Designing a nanobody against a ribosomal subunit interface protein

One threonine, on a strand of the target, meets all three binding loops of the starting nanobody. The target is a ribosomal subunit interface protein from Paracoccaceae, possibly a single domain of it.

Target sequence: MQKRRDDMQFQMNTGSDIHGDRHLVDDAEKIVTAALGHLAHRLSRLEVHLADVNGAKGGADDIRCTIEARPEGMKPLAVTHSDANAKAAMHGAAKKLRTLLDSEFGKLARR

Starting nanobody: QVQLVESGGGLVQAGGSLRLSCAASGFTFRIASMGWYRQAPGKEREFVAAIHTIVGITYYADSVKGRFTISRDNAKNTVYLQMNSLKPEDTAVYYCAVDDDGLLPYGLGPAYWGQGTQVTVSS

Folding the sequences together gives this model.
């Protein structure tokens, strides 16, 4: 049986203007790990930060998502994406993180 | 929409130190990474150091590791570059730079640049 990564820690932090609930936390882990695919198996920790950064002013892209990842054998990496709602912000950040991890793991493989 | 003001450049003897500051104003809530790039005459602009404003992760070019330290004061939207053990090859215009993706030094590059501050290291 091929051993899969099962010790990855996931943490979510929300800003004062975003009320975290169980659905948002469950959605966050599913959205982020799905976007990372098998790359998630090479991480020891994911930390998601959500904040409403434009609430009182209004406008587009009010929700900011930052994802910090701790890849095995590498220093931590982080990305940030803003969007109109929390799910969109998390999707966008996760896609940027995948691109960054693909690039950085590619560099290590060429060494 | 973001204004960056650098300070702290100047002339210094080799082996000396300088501390650069960059204060951001305007739409600072969208800033995710802040950093420093430099350009010597006749050369392309190159990455020096960056810090993620939310999680505090730092990155350094290999040529400055161990000599330069980047830090931030998020309350003032200010980033600092402490430059120690300066060498003549560190002579350049140093530019403050920011992005909204948190990807510095990666990605498509900074969204906003400062005007630059000259650092000259004499032997």
């Amino acid at each position: 049986m091929q051993k899969r990564r099962d010790d990855m820690q996931f943490q979510m932090n929300t800003g004062s203007d975003i009320h975290g609930d169980r659905h948002l936390v469950d959605d966050a882990e599913k959205i982020v790990t799905a976007a990372l695919g098998h790359l998630a198996h090479r991480l020891s920790r994911l930390e998601v930060h959500l904040a409403d950064v434009n609430g009182a002013k209004g406008g587009a892209d009010d929700i900011r998502c930052t994802i910090e990842a701790r890849p095995e054998g590498m220093k931590p990496l982080a990305v940030t994406h803003s969007d109109a709602n929390a799910k969109a912000a998390m999707h966008g950040a996760a896609k940027k993180l995948r691109t960054l991890l693909d690039s950085e793991f590619g560099k290590l493989a060429r060494r | 929409q973001v204004q960056l003001v650098e300070s702290g450049g100047g002339l210094v003897q080799a082996g000396g130190s300088l501390r650069l500051s960059c204060a951001a104003s305007g739409f600072t809530f969208r800033i995710a990474s802040m950093g420093w790039y430099r350009q010597a005459p006749g050369k392309e602009r190159e990455f020096v150091a960056a810090i993620h404003t939310i999680v505090g992760i730092t990155y350094y070019a290999d040529s400055v590791k161990g000599r330069f330290t980047i830090s931030r004061d998020n309350a003032k939207n200010t980033v600092y570059l402490q430059m120690n053990s300066l060498k003549p090859e560190d002579t350049a215009v140093y530019y403050c730079a920011v992005d909204d993706d948190g990807l510095l030094p990666y990605g498509l590059g900074p969204a906003y640049w400062g005007q630059g501050t000259q650092v000259t290291v004499s032997s």

That threonine is the target's T80, with residues numbered sequentially along each chain and not by an antibody scheme. Nothing here is measured: the structures are predicted, and the effect of each substitution is inferred from the modelled interface. Each mutant is built on, and compared with, the best design so far, called the parent.

1. Tell me, does H52N affect binding? It seems to: predicted binding improves. In CDR2, H52 lies against the target's T66 and A78 and hydrogen-bonds to T80, whereas asparagine only grazes A78. Lost contacts hardly explain a gain, though a smaller side chain may let the loop settle more comfortably. This mutant becomes the parent.

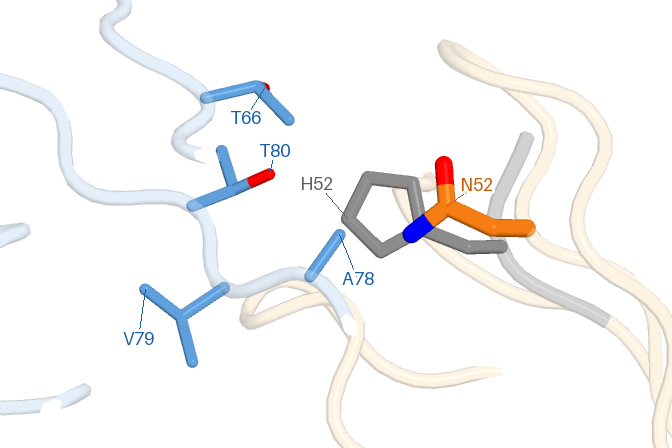
H52N near the target's T66, A78 and T80, with the old side chain gray, the new one orange and target residues blue. In every panel, a dashed line is a polar contact in that particular model; the text follows the consensus of the predictions, so the two can differ.

2. What is your verdict on F29K: tighter, looser or the same? Looser, by prediction. Phenylalanine and lysine at this CDR1 position both just brush the target's R64, so contacts say little. A positive charge near arginine may be unwelcome, or the loop may miss its ring. F29 stays.

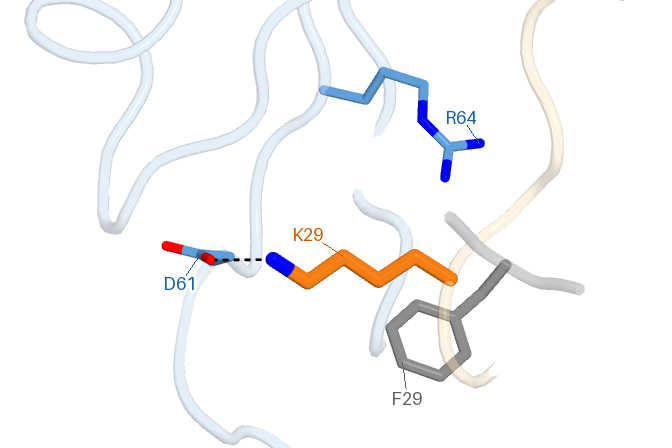
F29K near the target's D61 and R64, with the old binder laid onto the new pose.

3. Would I54V/V55T compromise the hold? Very likely: the prediction is far worse, with no reliable placement of the binder. In the parent's CDR2, I54 rests on the target's R64, T66 and T80, and V55 on H49 and E68. One substitution shortens a nonpolar side chain and the other adds a hydroxyl; either could be responsible.

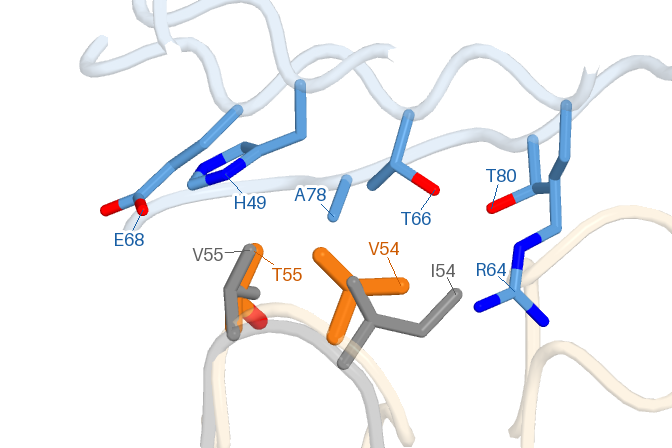
I54V/V55T with the target's H49, R64, T66, E68 and T80.

4. Does I31F/I54E make a difference? It seems to: predicted binding weakens sharply, and the pose becomes uncertain. I31, in CDR1, has no consistent target contact. Glutamate at 54 might seem suited to the target's R64, but it also brings charge to the threonines that isoleucine covers. The added ring at 31 could contribute too.

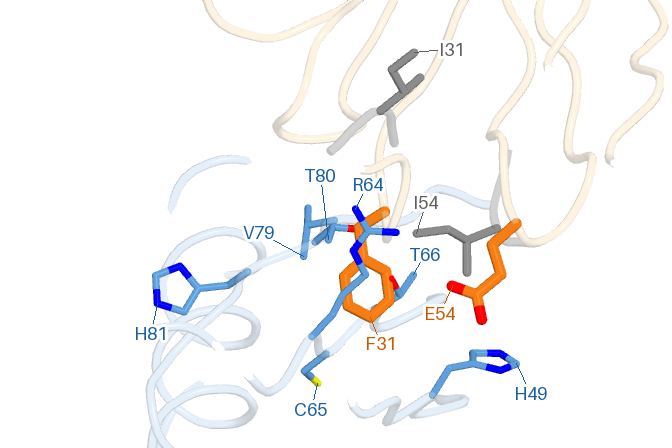
I31F/I54E laid onto the earlier design's pose, near the target's R64, T66 and T80.

5. Tighter, looser or the same with I54V/I57F? Much looser in the model, which finds no dependable pose. I57, also in CDR2, sits against the target's E68, P76 and L77. Shrinking one isoleucine while enlarging the other may upset the loop's fit, but we cannot divide the blame.

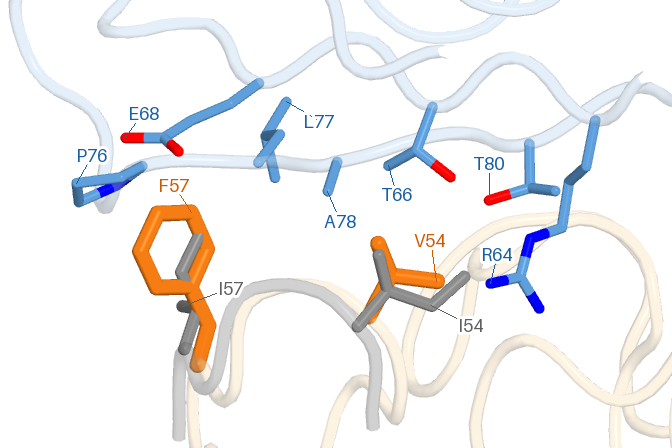
I54V/I57F with the target's R64, T66, E68, P76, L77 and T80.

6. Is F27P/I57V likely to undermine the grip? Yes, severely: no convincing complex is predicted. F27 makes no lasting target contact, but proline could distort CDR1, while valine offers less surface to the target's P76 and L77.

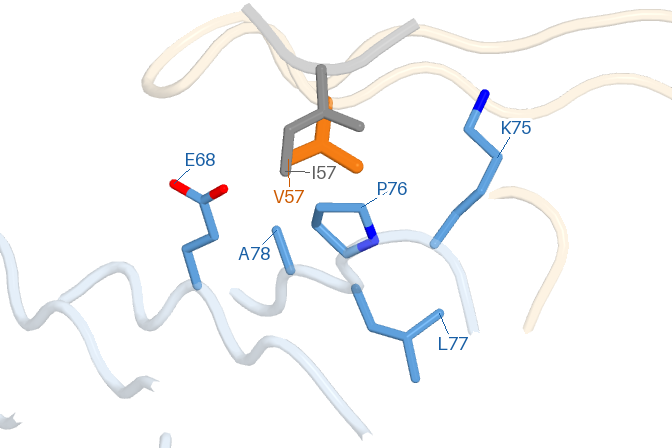
I57V beside the target's E68, P76 and L77.

7. Tell me whether I54T/I57S matters. Apparently so: modelled binding falls steeply, leaving no trustworthy pose. Both isoleucines give way to small hydroxyl side chains, which probably cover the target's strands poorly and cost more to strip of water.

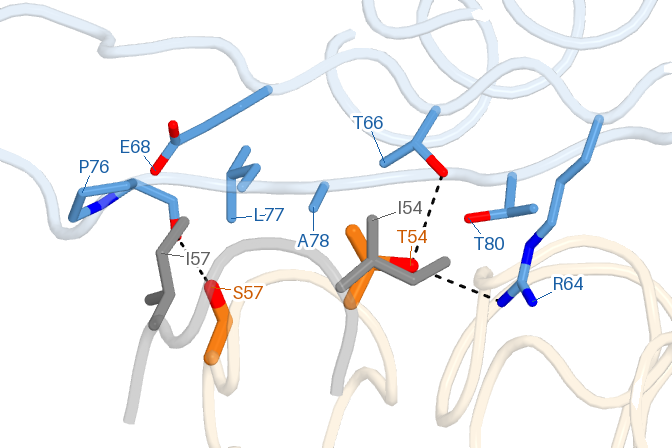
I54T/I57S with the target's R64, T66, E68, P76, L77 and T80.

8. Your verdict on P105Y? Far looser, as predicted, with the binder's position unresolved. P105 has no regular contact with the target, so contacts do not explain this. Proline restricts the backbone and may shape CDR3 so that its neighbor Y106 reaches the target's helix.

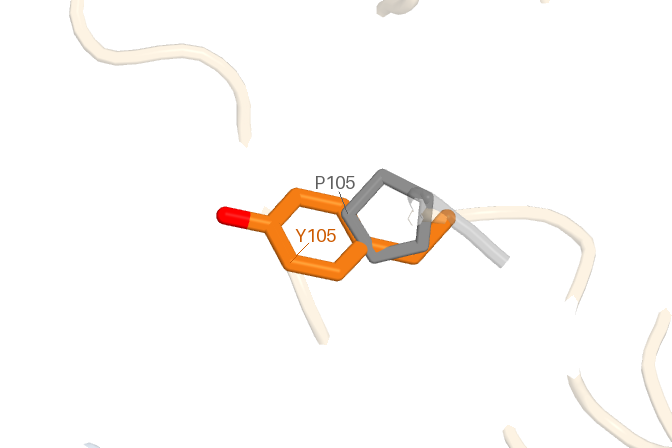
P105Y, with no target residue close enough to be drawn.

9. Would A32E/Y106F weaken the hold? Yes, the predicted loss is large, and no pose is credible. A32, in CDR1, nestles against the target's T80, where glutamate may not fit. Y106 lies along the target's L77, L100 and E104, and phenylalanine lacks its hydroxyl. Either could matter, and H52N remains the only substitution kept.

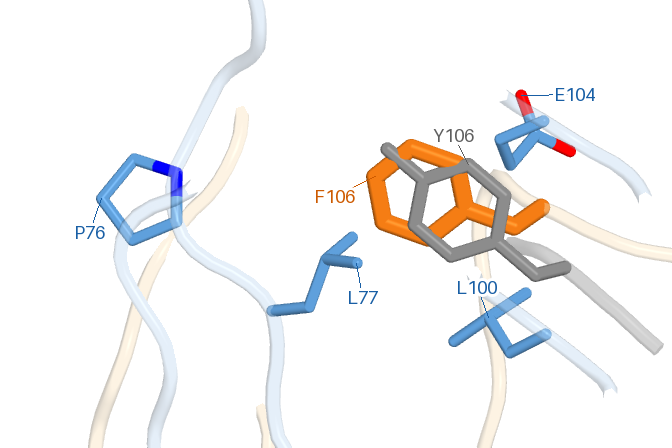
Y106F beside the target's L77, L100 and E104.

10. Does F27Y/I57Y change anything? It seems to: computed binding improves. Y27, like F27, makes no steady target contact. Y57 keeps isoleucine's contacts with the target's E68, P76 and L77, reaches A78 and hydrogen-bonds to E68, although the binder's V55 loses touch with H49. A ring with a polar tip plausibly suits this mixed patch, but neither substitution is tested alone. Both pass into the new parent.

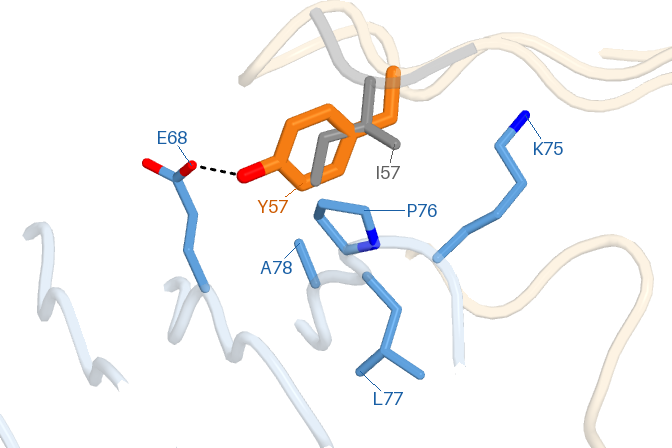
I57Y with the target's E68, P76, L77 and A78.

11. How do you call V55T by itself: tighter, looser or the same? Much looser, says the prediction, with no secure pose. V55 leans on the target's E68, and threonine is almost the same shape. Swapping a methyl for a hydroxyl is enough, suggesting that this spot needs nonpolar contact even beside an acid.

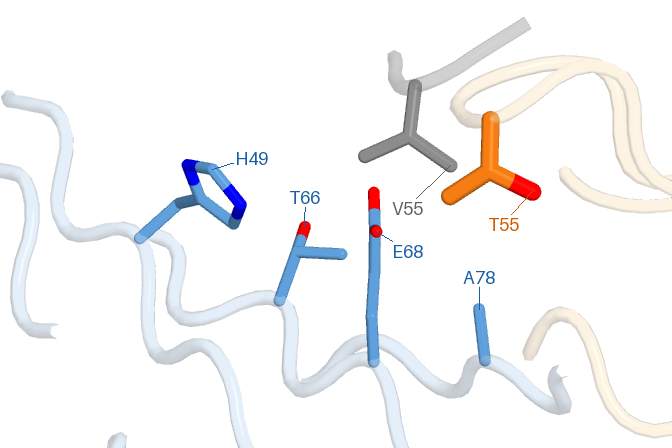
V55T near the target's H49, T66, E68 and A78.

12. Would D100R/A111F compromise the grip? Unlikely; it is predicted to tighten. Both sit in CDR3, where residue 100 only skims the target's T80, before and after, and residue 111 has no stable contact. Nearby, the binder's L103 moves from the target's V79 to L100, and the binder's L108 joins it there. The pair may reshape the loop to bring these leucines together. This mutant is the new parent.

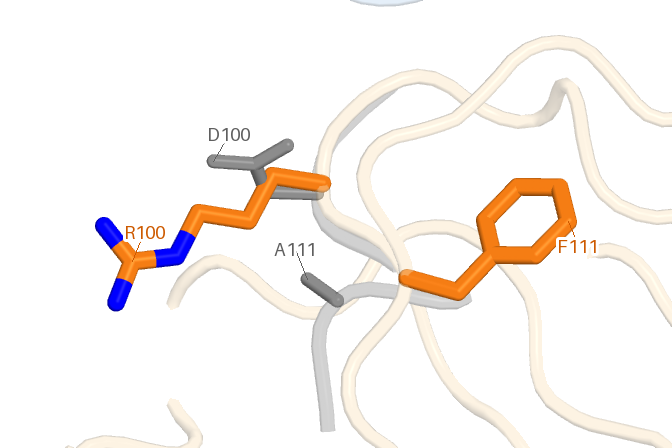
D100R/A111F, with no target residue close enough to be drawn.

13. Tell me, does V55H affect the interaction? It appears to: predicted binding drops heavily, and the placement is unreliable. Histidine is bulkier and more polar than the valine that meets the target's E68. Together with threonine's result, this points to a compact, nonpolar side chain.

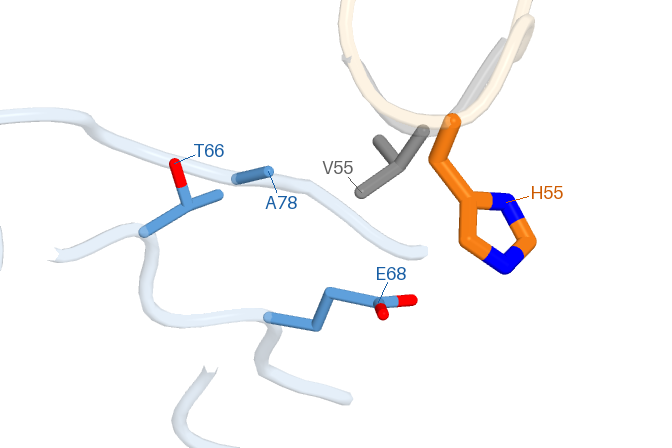
V55H laid onto the earlier design's pose, near the target's T66, E68 and A78.

14. And the verdict on F29K/Y57F? About the same, in the model. F57 gives up the hydrogen bond to the target's E68 but still covers E68, P76 and L77, and adds A78. K29 grazes the target's V53 and R64 instead of N54, which now hydrogen-bonds to the binder's Y27. The binder's L103 and L108 leave the target's L100. Gains may offset losses, and the bond to E68 looks dispensable here. The parent stands.

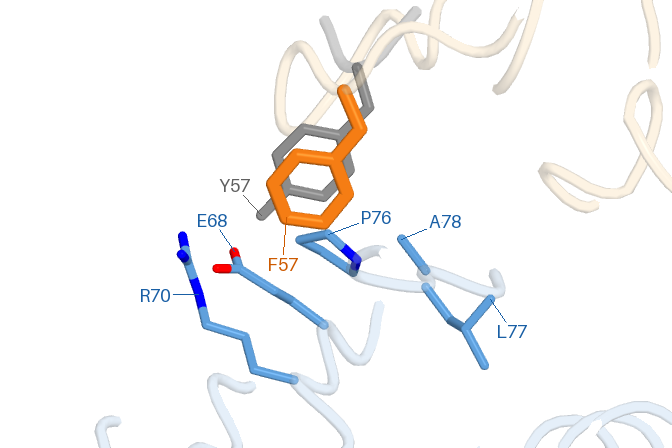
Y57F beside the target's E68, P76, L77 and A78.

15. Might Y57R/D101E damage the hold? Yes, badly, according to the prediction. R57 forms salt bridges with the target's E47 and E68, but approaches the like-charged R70 and abandons P76 and L77. In CDR3, E101 keeps aspartate's backbone hydrogen bond to the target's T80 and its salt bridge to K96, but lies less snugly against K96. The binder's I54, L103 and Y106 also lose contacts. New charge pairs seem a poor trade for close packing, though the two substitutions cannot be separated.

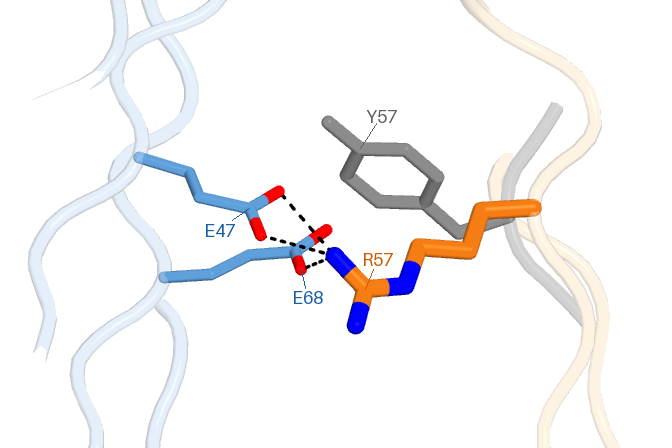
Y57R near the target's E47 and E68, with the old binder laid onto the new pose.

16. Does I54V/Y57F affect binding? It seems to: predicted binding weakens. V54 retains the target's T66 but no longer reaches R64 or T80. F57 keeps the ring contacts without the hydrogen bond, and the binder's T58 loses its backbone bond to the target's K75. Since Y57F appeared in a mutant that held level, the shorter valine is the likelier cause, though this is unproven.

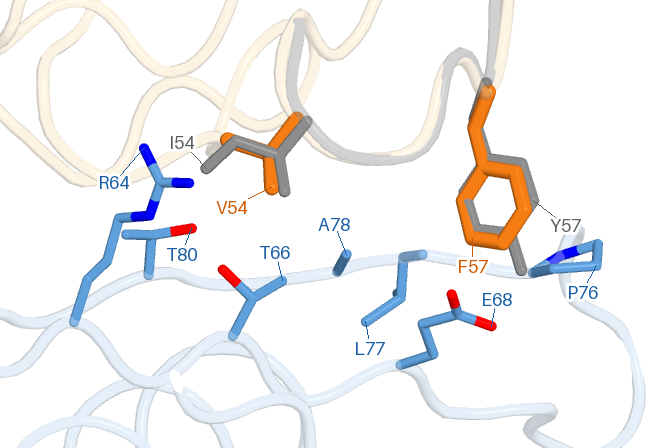
I54V/Y57F with the target's R64, T66, E68, P76, L77 and T80.

The best design is therefore mutant 12, carrying F27Y/H52N/I57Y/D100R/A111F. It is predicted to bind far better than the start, with a confidently modelled interface.

Final nanobody: QVQLVESGGGLVQAGGSLRLSCAASGYTFRIASMGWYRQAPGKEREFVAAINTIVGYTYYADSVKGRFTISRDNAKNTVYLQMNSLKPEDTAVYYCAVDRDGLLPYGLGPFYWGQGTQVTVSS

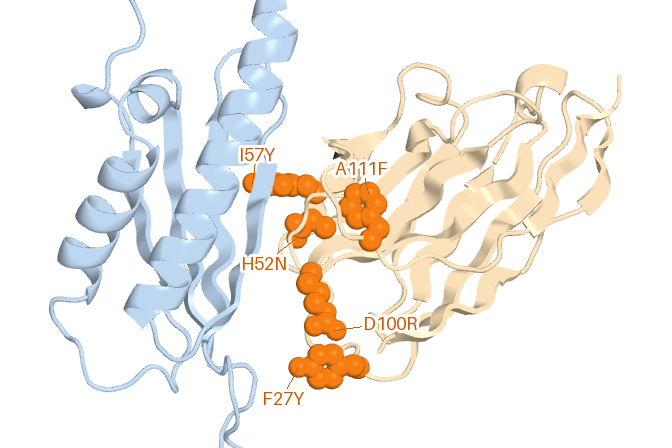
The final complex, with the target pale blue, the binder pale orange and side chains that differ from the start as orange spheres.

So what does this target want? The predictions favor close, largely nonpolar cover of its strands by CDR2: isoleucine at 54 across the target's R64, T66 and T80, valine at 55 against E68, and an aromatic ring at 57 over E68, P76 and L77. They prefer asparagine to histidine at 52. In the best model, the binder's small A32 and the backbone of its D101 meet the target's T80, while D101 pairs with K96, and the binder's L103, Y106 and L108 gather on the helix at the target's L100.

The predictions argue against threonine or histidine at binder position 55 and against replacing P105 with tyrosine. Less certainly, because these substitutions came in pairs, they discourage shortening I54 or putting small polar or charged side chains at 54 and 57, even where a salt bridge is on offer.